Side-chain changes in a minibinder against a YkuD domain-containing protein

The binder covered a surface made largely of strands and loops on a YkuD domain-containing protein from Bacteriovoracales, where lysines and an arginine lie among leucine, methionine and aromatic side chains. All structures and binding outcomes described here were computed, not measured.

Target sequence: MKRRNFIFTTLFSLFTYKAMAHSIMRLKKTNTGNLLITSDNDTCIILKSGMTYELPIKPKEIHSVIHFRVRKTKWGKSPIINPHNKKIANKNGLFIVEEKVDLNYSRNFSMQYINDDMGWIVV

Starting binder, 72 residues: SKFDLFKLRDLLNYLSQVEYENSSSFDSIVDELERMKDRGASPEEFKEYVRSAVAQLPDFPEVREKILKLIQ

Here is the predicted structure of the unmutated complex.
């Protein structure tokens, strides 16, 4: 009992620290192994090499905003963002982070959903 | 058989984003694997490092088993 309580207290402190460094439970495993972004209200997601991230399927016009920080490995594949049937930066299909990020987005960038016609804009 | 470093990295990156209790530990392991790859480490050096690092993870036998399967 006492040792479990100590571990729980320690884990709570680590969880609080991780919440500051990573989005709190913002990613959900899918049956394909991709990571679904479960919140689109000012959420911060860390993008890692070899991973594919799925944007929300039903984003809210103007209000859905997701912030990204890239944590790449030197030898790793670029992170990929799948908007499903929506556009990102006026393009259909998968968004490949390293190849699409200029100096303004090198480590941090955001996506905001505007509407079905414009899709997600990169800010 | 051949050790697949990229499959191991992908598993560790996945775990760092769904196994929150050890997220920083998985990040540290990936960082060291990258440094080892840069200096030309052998498959056996990778496996030995991973076994040691995973053994230090507290209370995660299921996660440990998943990682160890990839380095058999």
């Amino acid at each position: 009992m006492k040792r479990r309580n100590f571990i729980f207290t320690t884990l709570f402190s680590l969880f609080t620290y991780k919440a500051m460094a990573h989005s709190i439970m913002r990613l959900k495993k899918t049956n394909t192994g991709n990571l679904l972004i479960t919140s689109d209200n000012d959420t911060c997601i860390i993008l890692k090499s070899g991973m594919t991230y799925e944007l929300p399927i039903k984003p809210k016009e103007i209000h859905s905003v997701i912030h990204f920080r890239v944590r790449k490995t030197k030898w790793g594949k670029s992170p990929i963002i799948n908007p499903h049937n929506k556009k990102i930066a006026n393009k259909n299909g998968l968004f490949i982070v390293e190849e699409k990020v200029d100096l303004n987005y090198s480590r941090n960038f955001s996506m905001q959903y505007i509407n079905d016609d414009m899709g997600w804009i990169v800010v | 058989s051949k050790f697949d470093l990229f499959k191991l990295r992908d598993l560790l990156n996945y775990l760092s984003q769904v196994e929150y209790e050890n997220s920083s530990s998985f990040d540290s392991i990936v960082d060291e694997l990258e440094r080892m790859k840069d200096r030309g480490a052998s498959p056996e050096e990778f496996k030995e490092y991973v076994r040691s690092a995973v053994a230090q993870l507290p209370d995660f036998p299921e996660v440990r088993e998943k990682i160890l399967k990839l380095i058999q």

The first step put lysine in place of Asp10, glutamate in place of Tyr14 and proline in place of Tyr20. On the binder's first helix, Asp10 had touched target Met51, and Tyr14 target Lys29, Leu35 and Met51. Tyr20, in a loop, had no steady partner. The variant came out behind in the prediction and could not be placed reliably, so contacts did not explain the loss.

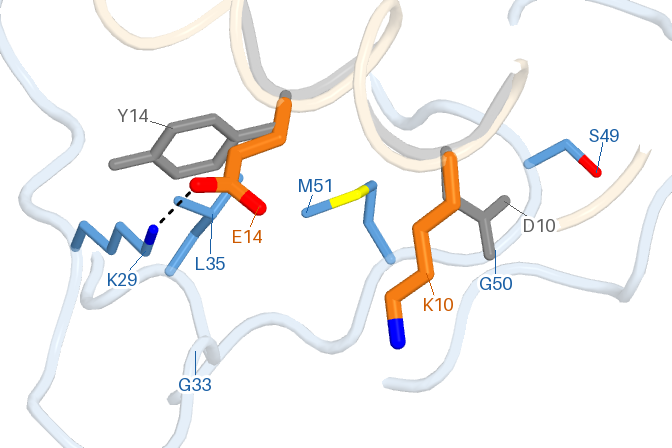
Lysine in place of Asp10 and glutamate in place of Tyr14, old side chains gray and new ones orange, with target residues including Lys29 and Met51 in blue. The close-ups each come from a single predicted structure, whose polar contacts are dashed; the description keeps to bonds found in a majority of the models.

Next came methionine in place of Gln17, which lay against target Leu27, Leu35, Lys48 and Tyr53 and hydrogen-bonded to Tyr53 and the Ile46 backbone. This was predicted to impair binding severely. No dependable pose emerged. Methionine is similar in size, so the loss of the amide's hydrogen bonds was the likely cause.

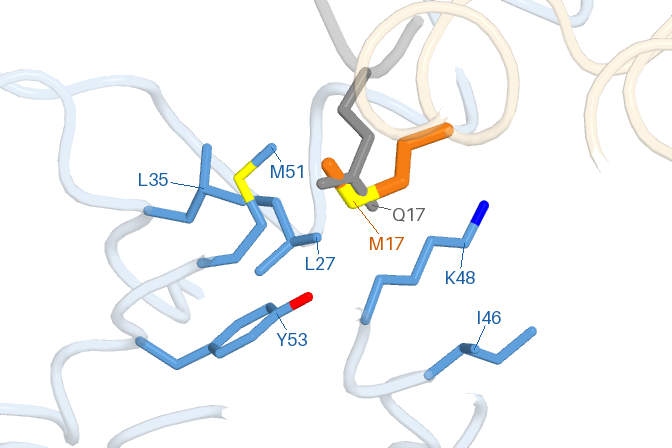
Methionine in place of Gln17, with target Leu27, Ile46 and Tyr53.

Glutamine in place of Glu34 altered a second-helix residue that rested on target Thr73, Lys74 and Trp75 and hydrogen-bonded to the Lys74 backbone. It fell behind the starting design in the prediction, its placement uncertain. Negative charge probably mattered beside this lysine-rich loop.

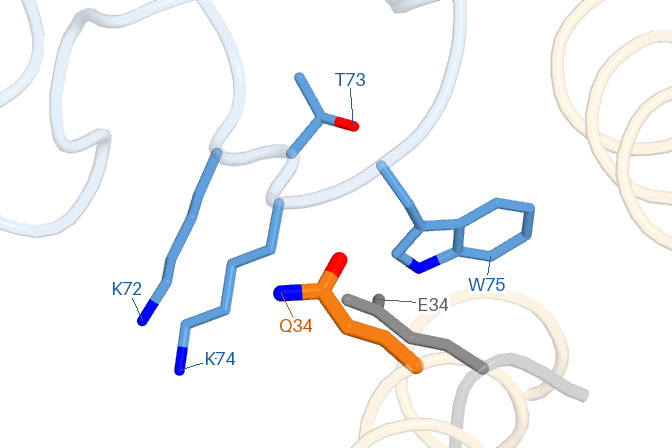
Glutamine in place of Glu34, with target Thr73, Lys74 and Trp75.

The following step combined glutamate in place of Arg9, serine in place of Tyr20 and arginine in place of Ala55. Only Arg9 had a steady contact, with target Trp75. The set was predicted to impair binding, and without a trustworthy complex the cause stayed open.

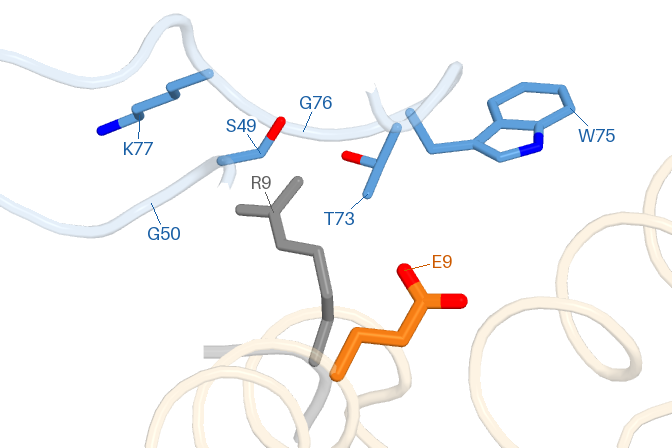
Glutamate in place of Arg9, with target Ser49, Thr73 and Trp75.

Tyrosine went in place of Ser16, a hydrogen-bond partner of target Lys48. The prediction put this variant far behind and gave it no settled position. The ring may have been too large for the space around the serine.

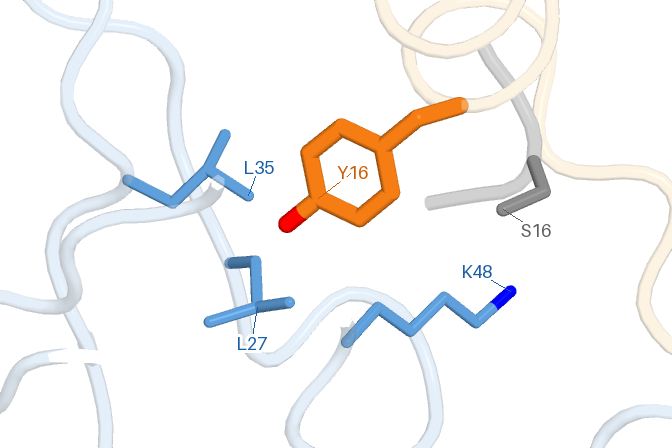
Tyrosine in place of Ser16, overlaid on the earlier pose with target Leu27, Leu35 and Lys48.

Another step brought glutamate in place of both Arg9 and Tyr14, and tyrosine in place of Lys37. Arg9 and Lys37 had leaned on target Trp75, and Tyr14 on target Lys29, Leu35 and Met51. The variant came out ahead in the prediction and became the current lead. Glu9 hydrogen-bonded to target Ser49, Thr73 and Trp75, and Glu14 formed a salt bridge with target Lys29. Binder Tyr37 and Leu5 both lay against Trp75. A more acidic binder plausibly suited this basic surface, though no single change could be credited.

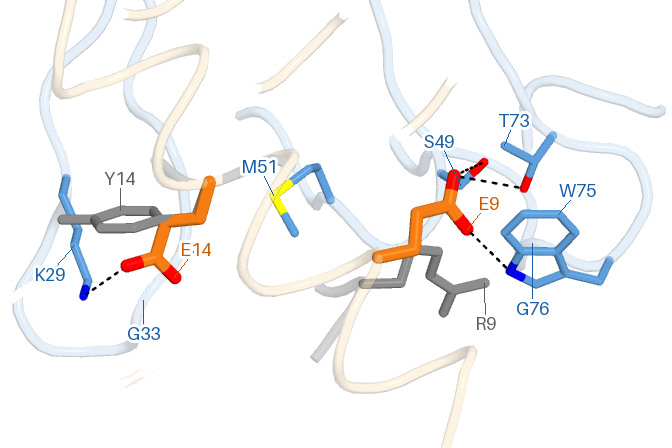
Glutamate in place of Arg9 and Tyr14, with target Lys29, Ser49, Thr73 and Trp75.

The current lead then received leucine in place of Glu9, aspartate in place of Gln17 and tryptophan in place of Asp38. Glu9 and Gln17 had made the hydrogen bonds described above, and Asp38 a salt bridge with target Lys74. Predicted binding was greatly impaired, with no reliable pose. Disturbing so much polar pairing at once was probably responsible.

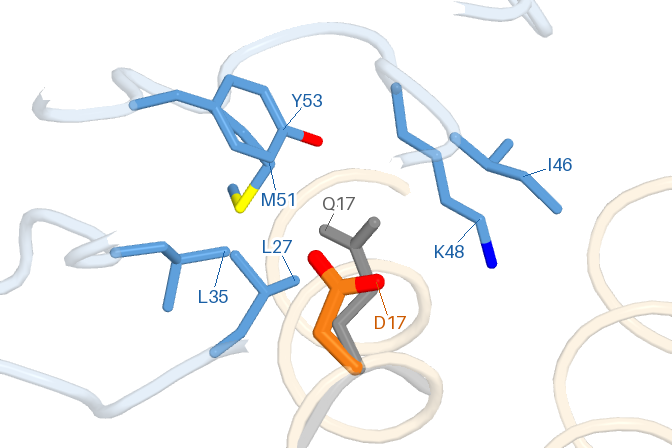
Aspartate in place of Gln17, overlaid on the earlier pose with target Ile46 and Tyr53.

Tyrosine in place of Phe6, which touched target Trp75, came with two reversions: arginine in place of the hydrogen-bonding Glu9 and tyrosine in place of the salt-bridging Glu14. This came out behind in the prediction. Tyr6 still met Trp75, but Arg9 merely rested on target Ser49 and Trp75, and Tyr14 on target Lys29 and Leu35. Packing apparently did not make up for the polar bonds.

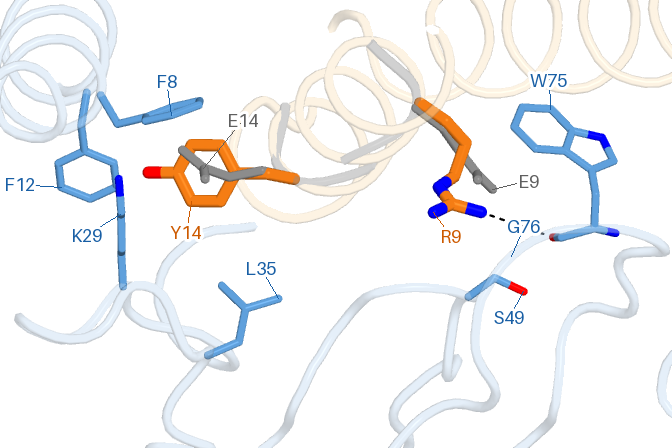
Arginine in place of Glu9 and tyrosine in place of Glu14, with the old binder overlaid on the new pose beside target Lys29 and Trp75.

Serine was tried in place of Gln17, the hydrogen-bond partner of target Ile46 and Tyr53. It landed far behind in the prediction and could not be positioned with confidence. Although polar, serine was probably too short to reach those partners.

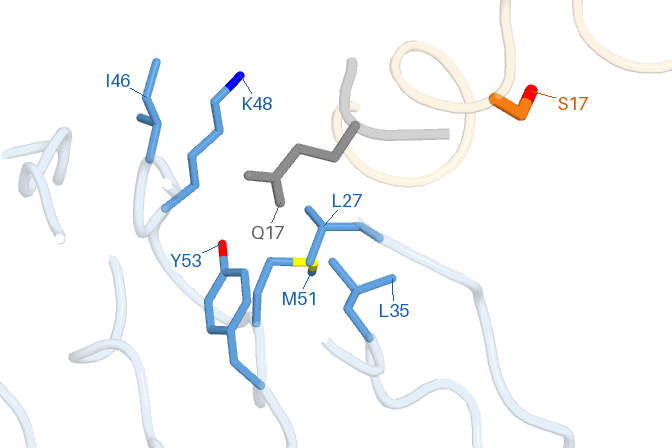
Serine in place of Gln17, overlaid on the earlier pose with target Leu35, Ile46 and Tyr53.

Tryptophan in place of Glu14 exchanged the residue that paired with target Lys29 and touched target Met51. The change was predicted to impair binding. The ring covered both and reached target Leu35, but the salt bridge was gone, suggesting that charge was worth more here than added nonpolar surface.

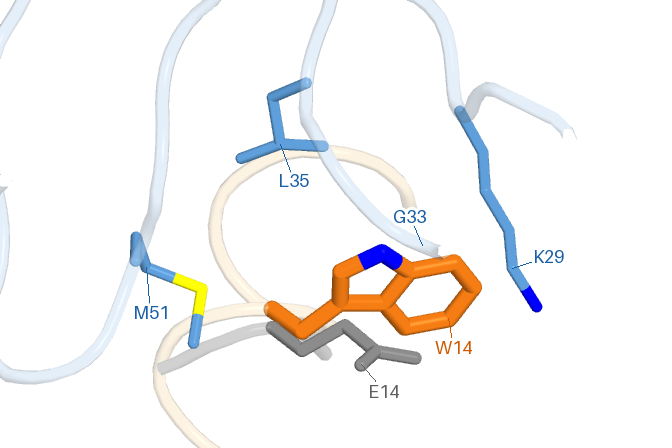
Tryptophan in place of Glu14, with target Lys29, Leu35 and Met51.

Alanine in place of Glu9 shortened the side chain that hydrogen-bonded to target Ser49, Thr73 and Trp75. In the prediction it fell behind the current lead. Ala9 touched only Trp75. Binder Leu5 and Asp38 lost their packing on target Trp75 and Lys74, respectively, while binder Tyr20 met target Ala21. The glutamate's bonds had likely helped to seat the binder against the tryptophan's loop.

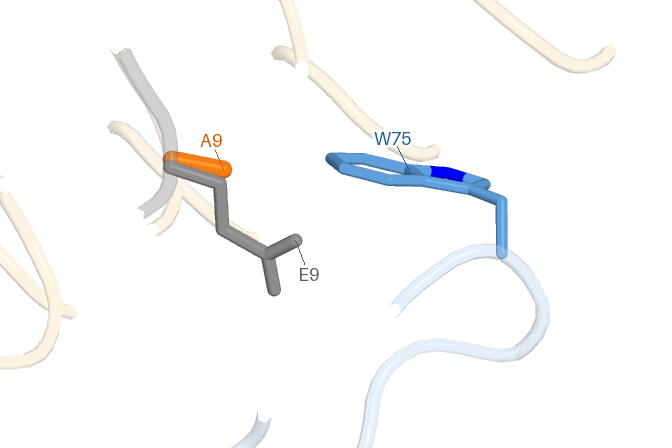
Alanine in place of Glu9, with the old binder overlaid on the new pose beside target Trp75.

Then came arginine in place of Glu9, lysine in place of Glu14 and serine in place of Val63. The glutamates had engaged the target's loops and Lys29, while Val63 had no steady contact. Together the changes were predicted to impair binding sharply. Arg9 hydrogen-bonded to the target's Trp75 backbone, but binder Lys14 and Lys66 both sat near target Lys29, making charge repulsion a likely contributor.

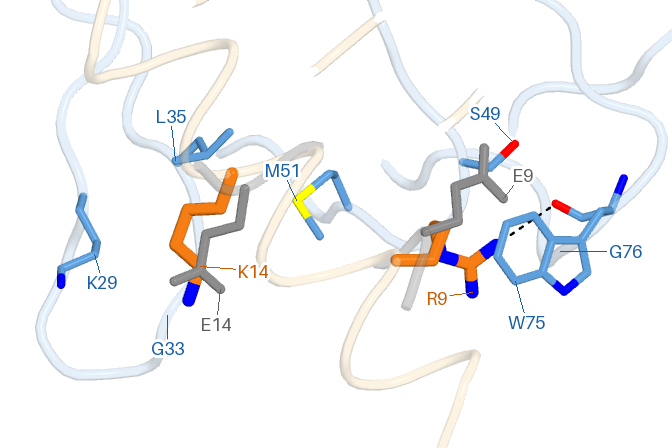
Arginine in place of Glu9 and lysine in place of Glu14, with target Lys29 and Trp75.

The next step put tyrosine in place of Leu5, aspartate in place of Tyr37 and leucine in place of Asp38. The first two had lain against target Trp75, and Asp38 had paired with target Lys74. The design came out far behind in the prediction, with no clear binding mode. It may have lost both its fit around the tryptophan and the neighboring charge attraction.

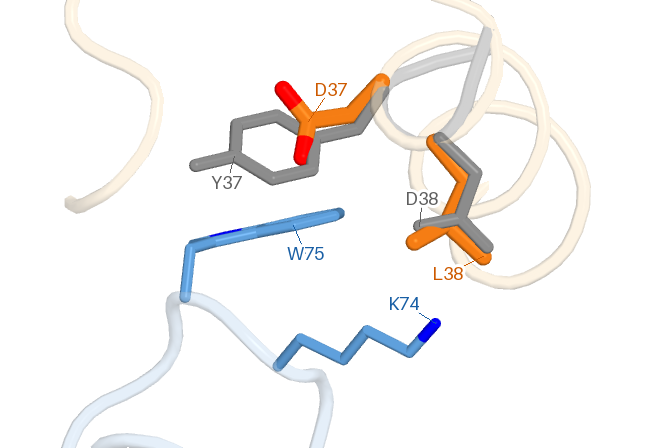
Aspartate in place of Tyr37 and leucine in place of Asp38, overlaid on the earlier pose with target Lys74 and Trp75.

Lysine in place of Asp10 was then tried alone. In the current lead, the aspartate only grazed target Ser49, Gly50 and Met51. The change was predicted to improve binding and was carried forward. Lys10 made equally faint contact, while binder Phe6 moved from target Trp75 to Gly50 and Lys77. Binder Glu9 gained packing on target Ser49, and Asp38 lost its packing on target Lys74. A small resettling may have helped, but the lysine's own contacts did not explain the gain.

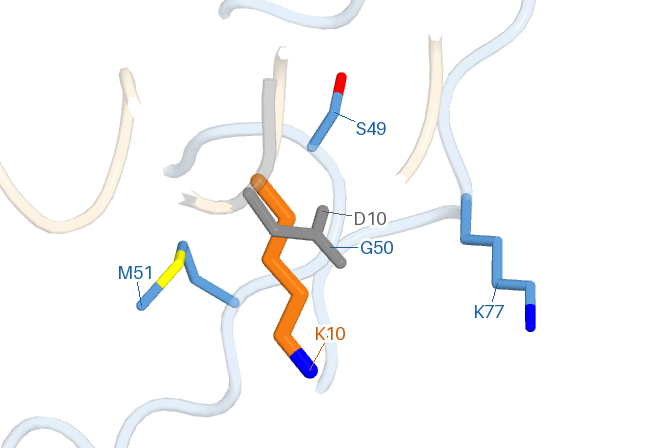
Lysine in place of Asp10, with target Ser49, Gly50, Met51 and Lys77.

Lysine in place of both Glu9 and Tyr37 was combined with valine in place of Leu33. All three had touched target Trp75, with Glu9 supplying hydrogen bonds and Tyr37 also meeting target Lys74. The prediction left this variant far behind and its pose unresolved. Added positive charge and reduced packing probably suited the basic loop poorly.

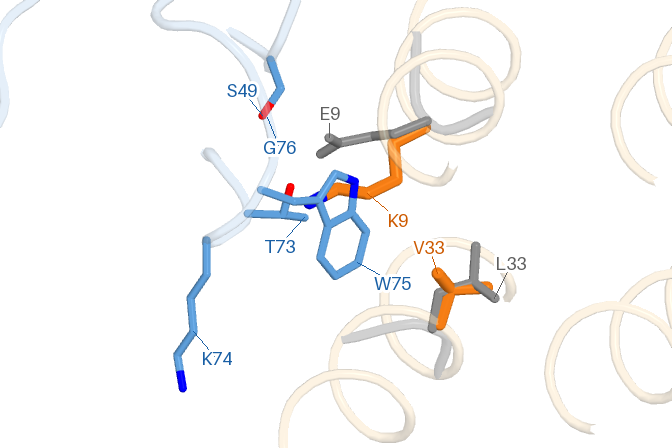
Lysine in place of Glu9 and valine in place of Leu33, overlaid on the earlier pose with target Thr73, Lys74 and Trp75.

A further step used phenylalanine in place of Glu9, glutamine in place of Ser16 and tryptophan in place of Asp27. Glu9 had bonded to the target's loops, Ser16 to its Lys48, and Asp27 to its Lys48 and Arg71. These changes were predicted to impair binding heavily, and no credible complex resulted. Bulkier groups presumably disrupted the polar pairings.

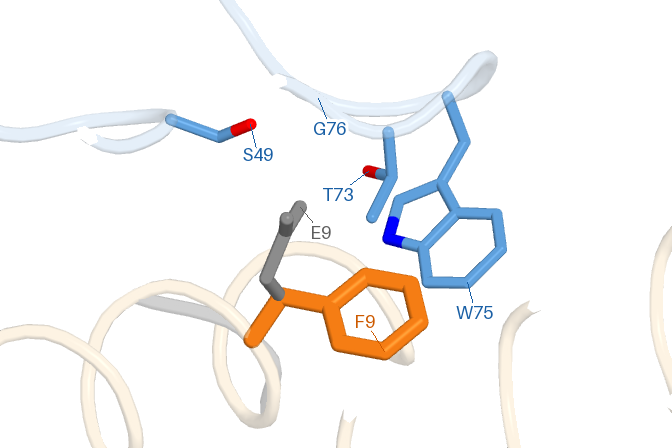
Phenylalanine in place of Glu9, overlaid on the earlier pose with target Ser49, Thr73 and Trp75.

Glutamate then went in place of Phe6, leucine in place of Val18 and alanine in place of Ser24. Phe6 had rested on target Gly50 and Lys77, Val18 had brushed target Lys29 and Leu35, and Ser24 had no steady partner. The variant came out ahead in the prediction and became the current lead. Glu6 lay against Lys77 and Leu18 against Lys29 and Leu35, while Ala24 still lacked a steady contact. Binder Asp27 lost its salt bridge to target Arg71. Better charge matching and fuller packing may both have contributed.

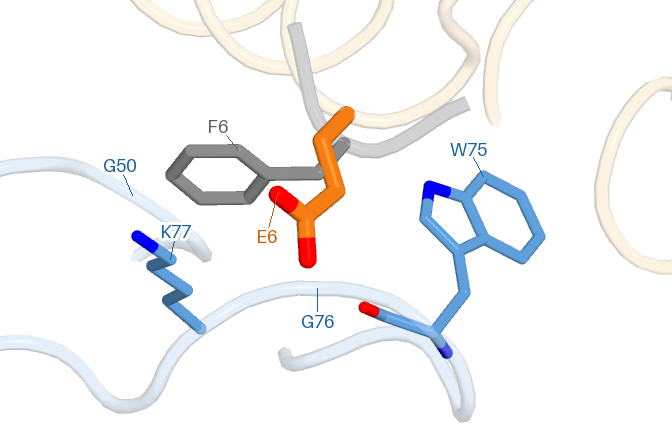
Glutamate in place of Phe6, with target Gly50, Trp75 and Lys77.

That design was the best overall, far ahead of the start in the prediction and with a confidently modelled interface. Its retained changes were Glu6, Glu9, Lys10, Glu14, Leu18, Ala24 and Tyr37.

Final binder: SKFDLEKLEKLLNELSQLEYENSASFDSIVDELERMYDRGASPEEFKEYVRSAVAQLPDFPEVREKILKLIQ

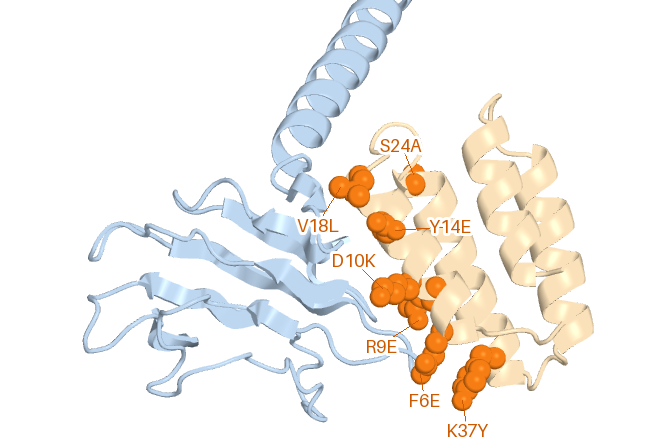
The whole final complex, target pale blue and binder pale orange, with side chains that differ from the start as orange spheres.

The predictions favored a binder with well-fitted polar groups on its first helix: glutamine at 17 for target Ile46 and Tyr53, a small serine at 16 for target Lys48, glutamate at 9 for target Ser49, Thr73 and Trp75, and glutamate at 14 for target Lys29. Single changes also supported glutamate at 34 and, for unclear reasons, lysine at 10. In the best model, binder Leu5, Leu33 and Tyr37 surrounded target Trp75, and aspartates at 27, 31 and 38 paired with target Lys48, Arg71 and Lys74. Those positions, like 6 and 18, were never tested alone. The predictions disfavored replacing Gln17, placing a large ring at 16, and trading the acids at 9 and 14 for nonpolar or positive side chains.